# Mutations in a nanobody designed against iron-regulated protein A

Target, iron-regulated protein A (irpA) of Synechococcus elongatus: LITNQTIQGFVDQVVVPSYVSVAAGATQLEQALQTYQQAPTAANLEAARQAWRVARDRWEQTECFAFGPADSEGFDGAMDTWPIDRQGLKTAAAQPVEQREDSRKGFHAIEELLFAATEPTLSDRQHLVILATDLTKQAQGLVTRWQQASDQPAYRSVLLSAGSTDSAYPTLNAAGTEIVQGLVDSLSEVASEKIGGPLETQEPDRFESFVSRNTLSDLRNNWTGAWNVYRGQRSDGVAAGSLQQRLQQQHPVIAQQLDQQFATARQALWAIPEPIETNLASPRGKVAVLTAQTAIAAVSDTLERQVLPLVQ

Starting nanobody, numbered sequentially rather than by an antibody scheme: EVQLVESGGGLVQPGGSLRLSCAASGFTFSYYAMGWFRQAPGQEREFVALISRSGGSTDYSDSAKGRFTISRDNAKNTVYLQMNSLKPEDTGVYFCAAKRGYKYYPTSASYDYWGQGTQVTVSS

The two are predicted to dock like this:
């Protein structure tokens, strides 16, 4: 099922461009926060908030390939730990950011200071620049770890050498397992935790981006990231050698089922009234959220039960 | 069959230290974040510490921060909790838990597998 072309497309058409896009978004957020600190106008606040949403969108499309350096070298923790330590964040401004626990930095620390009040304080604006500078450093570091060798090989090279005795992936199927497992893990987490938690408890603040009301965008971007991995590219169409194309050729019934399940999940996610955090309580909102939860779980279930055995 | 087996509990004086271990089997350990929870008599199970799949990220409850260290050894399928400067309020049954994915969730309901627990008693 998995070929060298499959792995190369995944890395070069999806993963690396996605992390480059995240780093660019983080840089723009940093610049917007520097501008806001220097000139704290309503327009600059809104520009900074929008820059956060753009960077967040890009980051959330990388969820299903957070294996390798994102995990092992702490980038995911430094950038995306939630929940945050709200009390510790308030007192952390004097603490060097590189010495902080992950719960006092990253996207959600920035979210808290930038969105929780109508307007950030002077101290908040200074702290936001520190946090955004670190976020940019982490995002750029993750790109570097994928693209450049140092005392460890570039992770691109680790994946592209799959099937050699020198790779962490001794077979093509080992790399394929990691890719498919990433899809399964991301989509099942969306259904069971990101949606399921708040839905079960009826506590809107259990939505990950409750403070900014950005959770629905996060979920839609999680879907988009998984869709891009499945198709083997970020643009429209189906990449040659992609998981989707290989399944169409070798297991057309599974491919047809997955294509329909992805489409159904997209339609359900985009039908949820915005913001999800305030619409969960309404009968219409609950039905829309349950429908999306079920549709996303179906994609993950098919990947886990029918596709994962094919790469193992 | 999935198994999580805790060990290393015991009786210790205030200010003392303990190291808990949790041996895992029956699932692909490297795909799971691991956590420690504790439960005192008459209390709800409370989050103590979480470690990401590869060990690159950790998180702690307010009460554990600065005193406890979570670690893991994926070659040995084992997660550890080093507990220093123990206090009487740390007394309870400590449970190892496994959760698929990367995100920290403070609720025990999000964890897929649980150990049977090991007793920690901090008393003079």
């Amino acid at each position: 099922l998995i070929t060298n072309q499959t792995i190369q497309g995944f890395v070069d058409q999806v993963v690396v461009p996605s992390y480059v896009s995240v780093a660019a978004g983080a840089t723009q957020l940093e610049q917007a926060l520097q501008t806001y600190q220097q000139a704290p106008t309503a327009a600059n606040l809104e520009a900074a908030r929008q820059a956060w949403r753009v960077a967040r969108d890009r980051w959330e499309q990388t969820e299903c390939f957070a294996f390798g350096p994102a995990d092992s070298e702490g980038f995911d923790g430094a950038m995306d730990t939630w929940p945050i330590d709200r009390q510790g964040l308030k007192t952390a401004a004097a603490q060097p950011v590189e010495q902080r626990e992950d719960s006092r930095k990253g996207f959600h620390a920035i979210e808290e200071l930038l969105f929780a009040a109508t307007e950030p304080t002077l101290s908040d604006r200074q702290h936001l620049v520190i946090l955004a500078t670190d976020l940019t450093k982490q995002a750029q570091g993750l790109v570097t770890r994928w693209q450049q060798a140092s005392d460890q090989p570039a992770y691109r090279s680790v994946l592209l050498s799959a099937g050699s005795t020198d790779s962490a992936y001794p077979t093509l199927n080992a790399a394929g397992t990691e890719i498919v497992q990433g899809l399964v893990d991301s989509l099942s987490e969306v259904a069971s935790e990101k949606i399921g938690g708040p839905l079960e408890t009826q506590e809107p603040d259990r939505f990950e981006s409750f403070v900014s009301r950005n959770t629905l965008s996060d979920l839609r971007n999680n879907w988009t990231g998984a869709w891009n991995v499945y198709r083997g590219q970020r643009s429209d169409g189906v990449a040659a050698g992609s998981l989707q194309q290989r399944l169409q050729q070798q297991h057309p019934v599974i491919a047809q089922q997955l294509d329909q399940q992805f489409a159904t999940a997209r339609q359900a996610l985009w039908a949820i009234p915005e913001p999800i955090e305030t619409n969960l309580a309404s009968p219409r909102g609950k039905v829309a959220v349950l429908t999306a939860q079920t549709a996303i779980a179906a994609v993950s279930d098919t990947l886990e039960r029918q596709v994962l055995p094919l790469v193992q | 069959e999935v198994q999580l087996v805790e060990s290393g509990g015991g009786l210790v004086q205030p200010g003392g230290s303990l190291r808990l271990s949790c041996a895992a089997s029956g699932f692909t350990f490297s795909y799971y974040a691991m956590g420690w929870f504790r439960q005192a008599p008459g209390q709800e199970r409370e989050f103590v510490a979480l470690i990401s799949r590869s060990g690159g990220s950790t998180d702690y409850s307010d009460s554990a921060k600065g005193r406890f260290t979570i670690s893991r050894d994926n070659a040995k399928n084992t997660v550890y909790l080093q507990m220093n400067s123990l206090k009487p309020e740390d007394t309870g049954v400590y449970f190892c838990a496994a959760k698929r994915g990367y995100k920290y969730y403070p609720t025990s309901a999000s964890y897929d597998y649980w150990g049977q627990g090991t007793q920690v008693t901090v008393s003079s």

The structures and binding outcomes described here are all predictions, with no experimental measurements behind them.

1. In the G101S+K103S mutant, the predicted interaction with the target is weakened, and the starting design remains the parent sequence. In the binder's CDR3, K103 forms salt bridges with target D80 and E208, while G101 only grazes target E189. The mutant cannot be placed reliably on the target. Losing a positive charge among these acids is a plausible cause, but so is losing the flexible glycine.

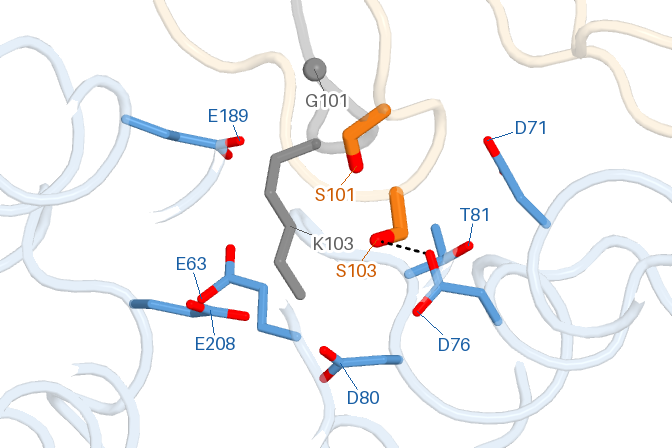
Binder mutations G101S+K103S near target D80, E189 and E208, with old side chains gray, new ones orange and target residues blue. Only one of the repeated predictions is pictured each time, with dashes for its possible hydrogen bonds; the text counts only contacts that most of the models share.

2. D59T+Y102M leaves predicted affinity about as it is and is not kept. Binder position 59 makes no lasting contact with either side chain. Y102 rests against target A66, whereas methionine also reaches target E63 and C64. However, binder Y105 loses its hydrogen bond to target E189, so gains and losses may cancel.

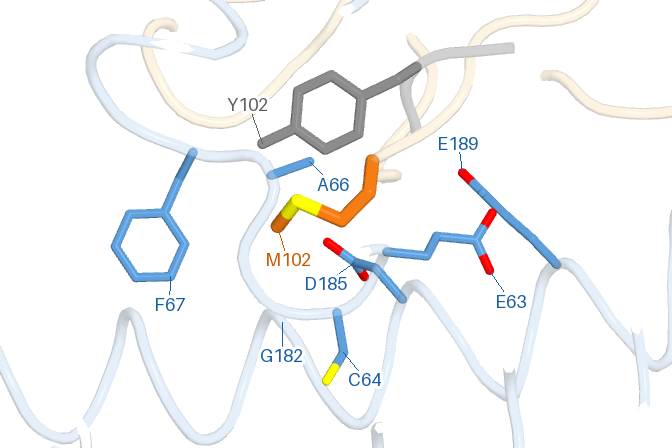
Binder Y102M beside target E63, C64 and A66.

3. K103H yields a binder computed to be roughly equivalent to the parent sequence, so lysine stays. Histidine gives up the salt bridges but hydrogen-bonds to target E63, D80 and E189. This acidic patch appears to accept a well-placed hydrogen-bond donor in place of a full charge.

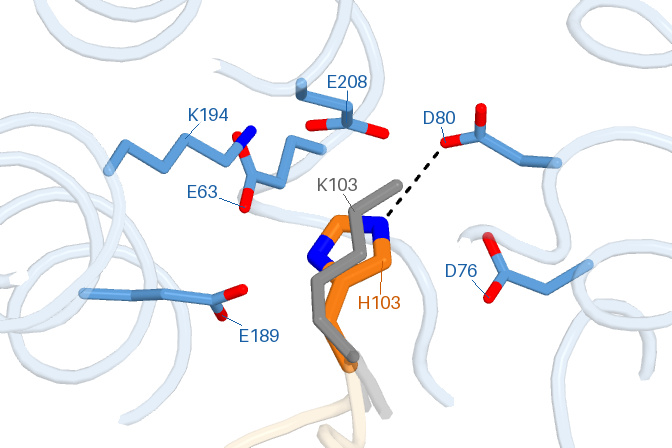
Binder K103H among target E63, D80, E189 and E208.

4. In the S57K+P106I mutant, the modelled interaction is preserved, and the parent sequence stands. Binder S57, in CDR2, only brushes the target, while lysine hydrogen-bonds to target T81 and pairs with target D102. In CDR3, isoleucine loses the packing of P106 against target P83, which may offset that gain.

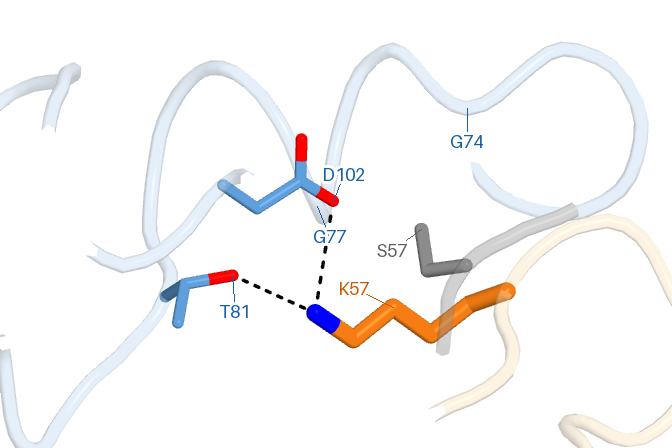
Binder S57K near target T81 and D102.

5. S54Y+S108P slightly improves predicted affinity and becomes the parent sequence. In CDR2, tyrosine trades the serine's side-chain hydrogen bonds to target D71 and S72 for broader packing across target F67, D71 and S72, keeping the backbone bond to D71. Binder position 108 has no stable contact, though proline might stiffen CDR3. Either mutation could supply the small gain.

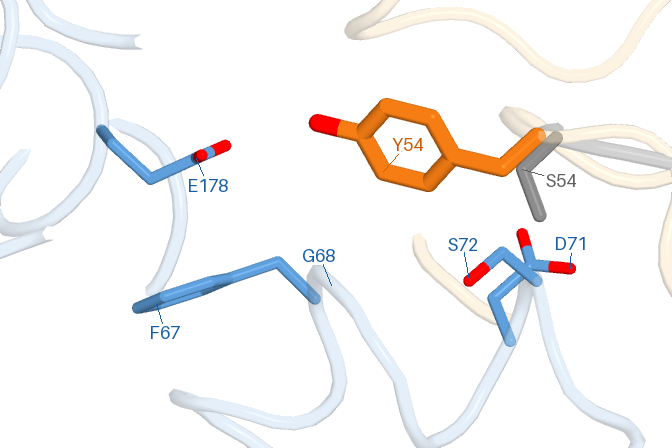
Binder S54Y beside target F67, D71 and S72.

6. Y54S+Y105W yields a binder predicted to be looser and is dropped. S54 recovers its hydrogen bonds, but the backbones of binder R53 and G56 lose theirs to target D71. In CDR3, tryptophan keeps the packing of Y105 against target E189 and E193 and extends it to W82 and K194. The larger footprint does not explain the decline.

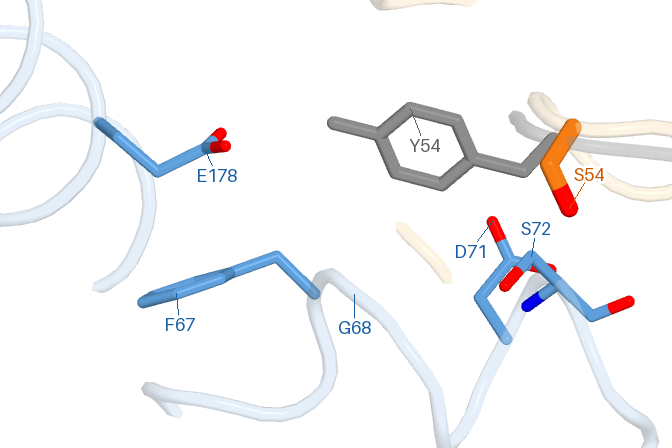
Binder Y54S beside target F67, D71 and S72.

7. In the Y54S+Y104W mutant, the predicted interaction is essentially unchanged, and neither mutation is kept. Binder position 54 again exchanges ring packing for hydrogen bonds, while neither aromatic residue at 104 holds a steady contact. Since the same reversion is tolerated here, Y105W is the likelier liability in the previous mutant.

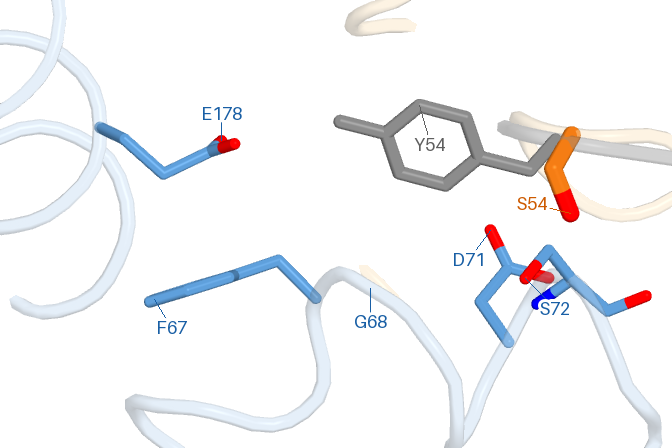
Binder Y54S with target D71, S72 and E178.

8. L50R improves computed affinity and is carried forward. Neither leucine nor arginine at this CDR2 position engages the target steadily, although binder K99 gains packing against target E193. The contacts offer little explanation; an indirect effect on the loops or a longer-range attraction to the acidic surface is possible.

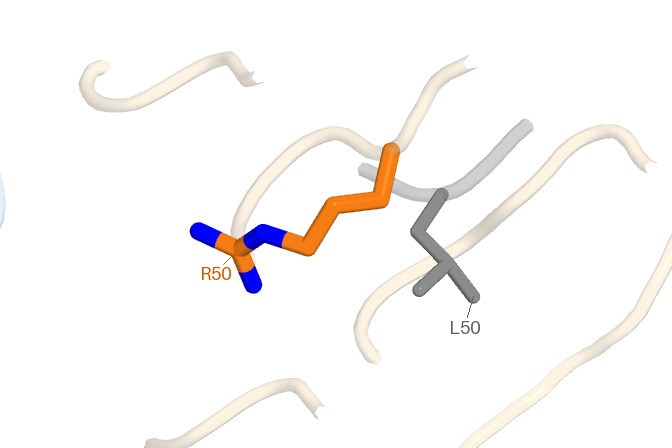
Binder L50R, with no target residue near enough to draw.

9. R50L+Y54H+T107Y yields a binder predicted to be tighter and becomes the parent sequence, returning position 50 to leucine. Histidine at 54 keeps the tyrosine's contacts with target D71 and S72. In CDR3, where T107 has no regular partner, tyrosine lies against target R206, and binder K99 gains a salt bridge to target E189. The new aromatic contact is an attractive explanation, but this mutant does not isolate it.

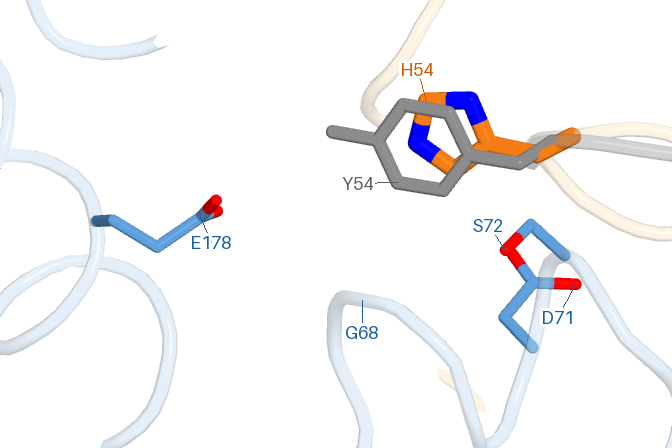
Binder Y54H beside target D71 and S72.

10. In the S52R mutant, the predicted interaction is greatly weakened, so serine stays. Binder S52 hydrogen-bonds to target D71. Arginine bonds to target T81 instead, and nearby binder H54 loses its backbone bond and packing with D71. Although binder R53 gains a salt bridge to that aspartate, the long side chain at 52 probably disrupts the close fit of CDR2.

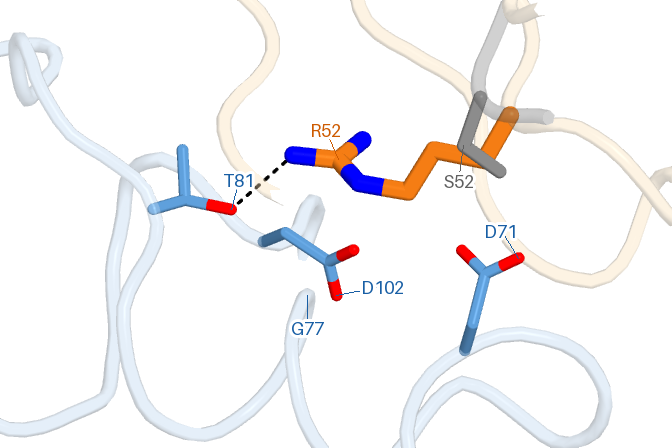
Binder S52R near target D71 and T81.

11. Y105N weakens predicted affinity and is discarded. The binder's tyrosine lies against target W82, E189 and E193 and hydrogen-bonds to E189, whereas asparagine offers only a hydrogen bond to E193. New salt bridges elsewhere do not compensate, which suggests that the ring's packing matters even on so charged a surface.

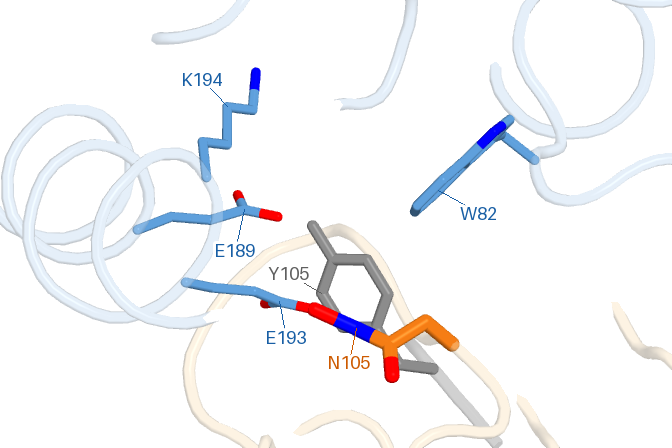
Binder Y105N among target W82, E189 and E193.

12. H54S yields a binder expected to be tighter and enters the parent sequence. Serine keeps the backbone bond to target D71 and adds side-chain hydrogen bonds to D71 and the backbone of target S72. As a lone mutation, it indicates that a small hydroxyl suits this site better than the histidine ring. The parent sequence now differs from the start only by T107Y+S108P.

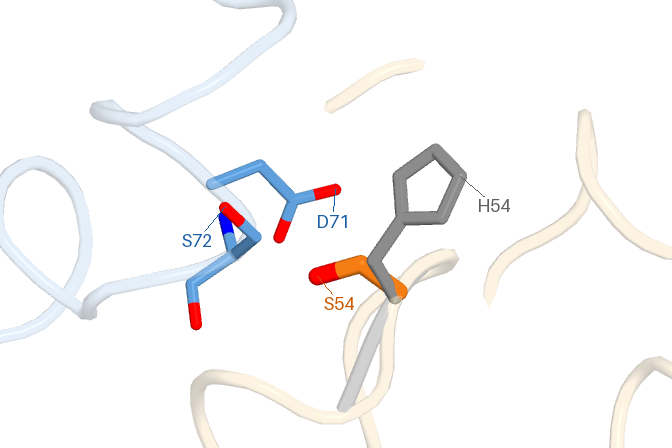
Binder H54S beside target D71 and S72.

13. In the R100S+Y104N mutant, the modelled interaction is weakened, and the parent sequence is retained. Binder R100, in CDR3, hydrogen-bonds to target Q181 and forms salt bridges with target D185 and E304; serine scarcely reaches D185. Binder position 104 makes only glancing contact before and after. The lost arginine is therefore the likelier cause, though it is not tested alone.

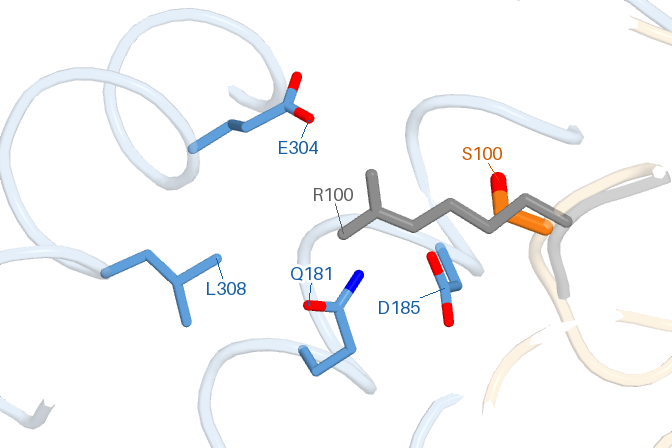
Binder R100S near target Q181, D185 and E304.

14. S52R+S57H sharply weakens predicted affinity and is not kept. R52 now forms salt bridges with target D71 and D76, and H57 keeps the serine's bond to target D102 while adding contact with target G74. Yet binder S54 loses its hydrogen bonds to D71. Both mutants carrying R52 thus detach position 54 from this aspartate, a loss that new salt bridges apparently cannot repay.

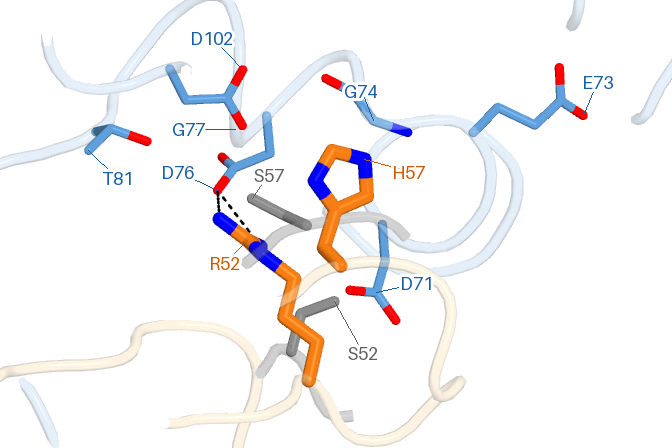
Binder S52R+S57H near target D71, G74, D76 and D102.

15. S30D+S54R+S57Q yields a binder computed to be looser and is set aside. Binder position 30, in CDR1, has no steady partner either way. R54 reaches target F67, Y155 and E178 but gives up the serine's hydroxyl bonds, while Q57 leaves target D102 for G77 and T81. Losing the compact fit of S54 may outweigh the added reach, although the mutations cannot be separated.

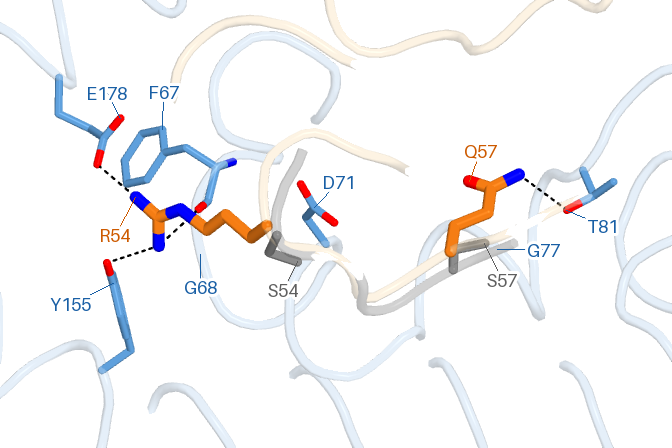
Binder S54R+S57Q near target F67, D71, T81, Y155 and E178.

16. In the Y31W+Y107W mutant, the predicted interaction is strengthened, and both mutations join the parent sequence. In CDR1, W31 keeps the tyrosine's contact with target Q181 and extends to target E178. W107 covers the same target residues as Y107, namely W82, P83 and R206. The larger rings may bury more surface at either site or at both.

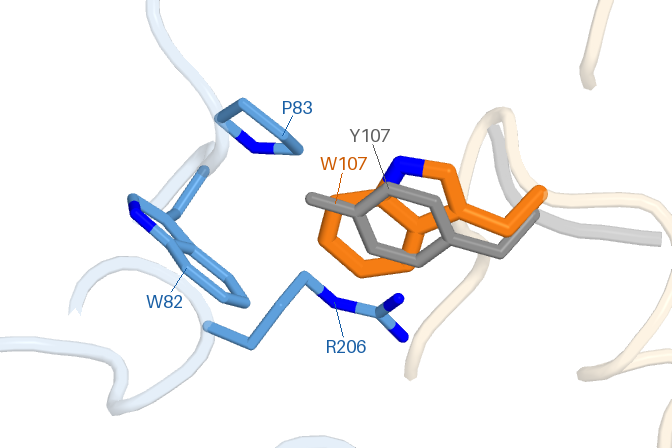
Binder Y107W against target W82, P83 and R206.

17. S30D+T58K leaves expected affinity much as it is, and the parent sequence stands. Binder T58 only skims target D102, and neither K58 nor D30 finds a lasting partner. Charges placed outside the contact surface seem to achieve little in this combination.

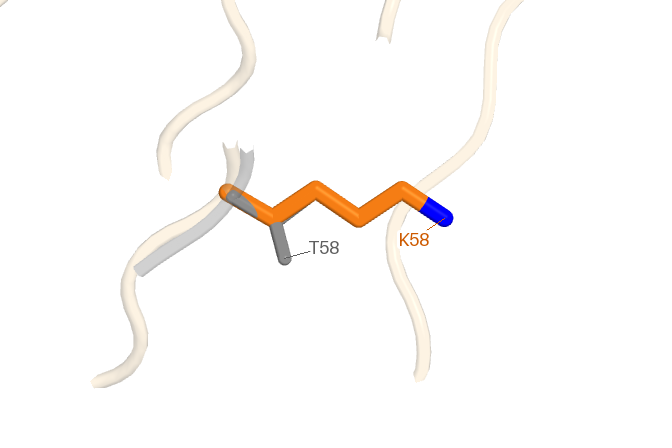
Binder T58K, with no target residue near enough to draw.

18. S30D+W31Y+S54R yields a binder predicted to be looser and is not carried forward. D30 again makes no stable contact, and Y31 gives up the packing against target E178. R54 forms a salt bridge with E178, but binder R53 loses its own, and the serine's hydroxyl bonds to target D71 and S72 disappear. The new bridge may simply replace an existing one at the cost of other contacts.

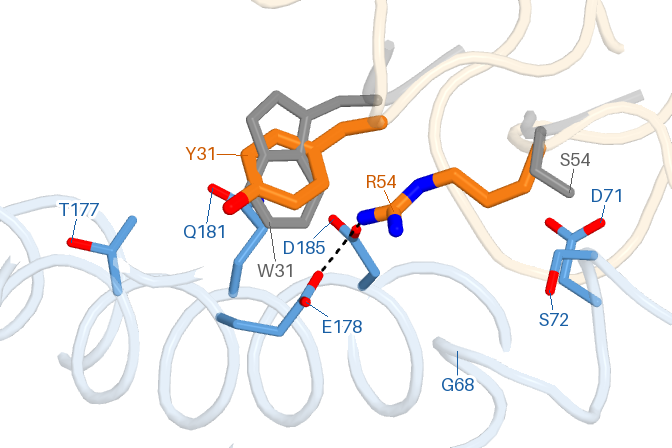
Binder W31Y+S54R near target D71, S72, E178 and Q181.

The best design overall is mutant 16, which carries Y31W+T107W+S108P relative to the start. It is predicted to bind far better than the starting nanobody, and its interface is modelled with confidence.

Final sequence: EVQLVESGGGLVQPGGSLRLSCAASGFTFSWYAMGWFRQAPGQEREFVALISRSGGSTDYSDSAKGRFTISRDNAKNTVYLQMNSLKPEDTGVYFCAAKRGYKYYPWPASYDYWGQGTQVTVSS

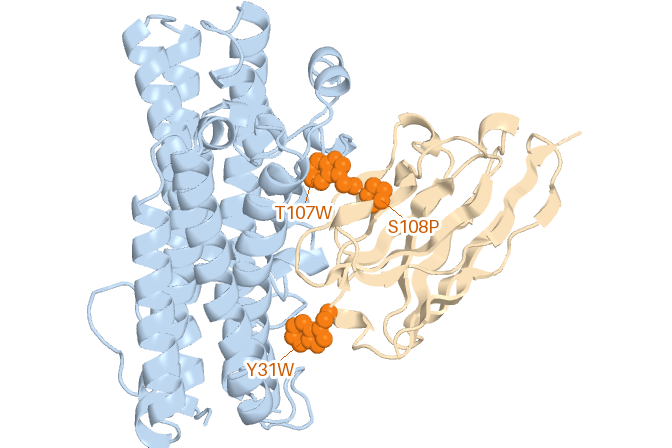
The final complex, with the target pale blue, the binder pale orange and the side chains of Y31W+T107W+S108P as orange spheres.

Against this largely acidic site, the predictions favor small hydrogen-bonding residues in CDR2 and a mixture of basic and aromatic residues in CDR3. Serines at binder positions 52 and 54 hold target D71, with S54 also engaging target S72. Binder R100 pairs with target D185 and E304, supported by binder R53 at target E178 and binder K99 at target E189. Position 103, facing target D80, accepts lysine or histidine.

For packing, the predictions favor tyrosine at binder position 105, against target W82, E189 and E193. They also favor the tryptophans introduced together at 31, over target E178 and Q181, and at 107, over target W82, P83 and R206. Binder P108 accompanies the gains, but its own contribution is unresolved.

The clearest thing to avoid is arginine at binder position 52. Asparagine at 105 also lowers predicted affinity, as do combinations that put arginine at 54, tryptophan at 105, or serine at 100 or 103. Added positive charge is no general remedy on this acidic surface, least of all where it disturbs the close hydrogen bonding around target D71.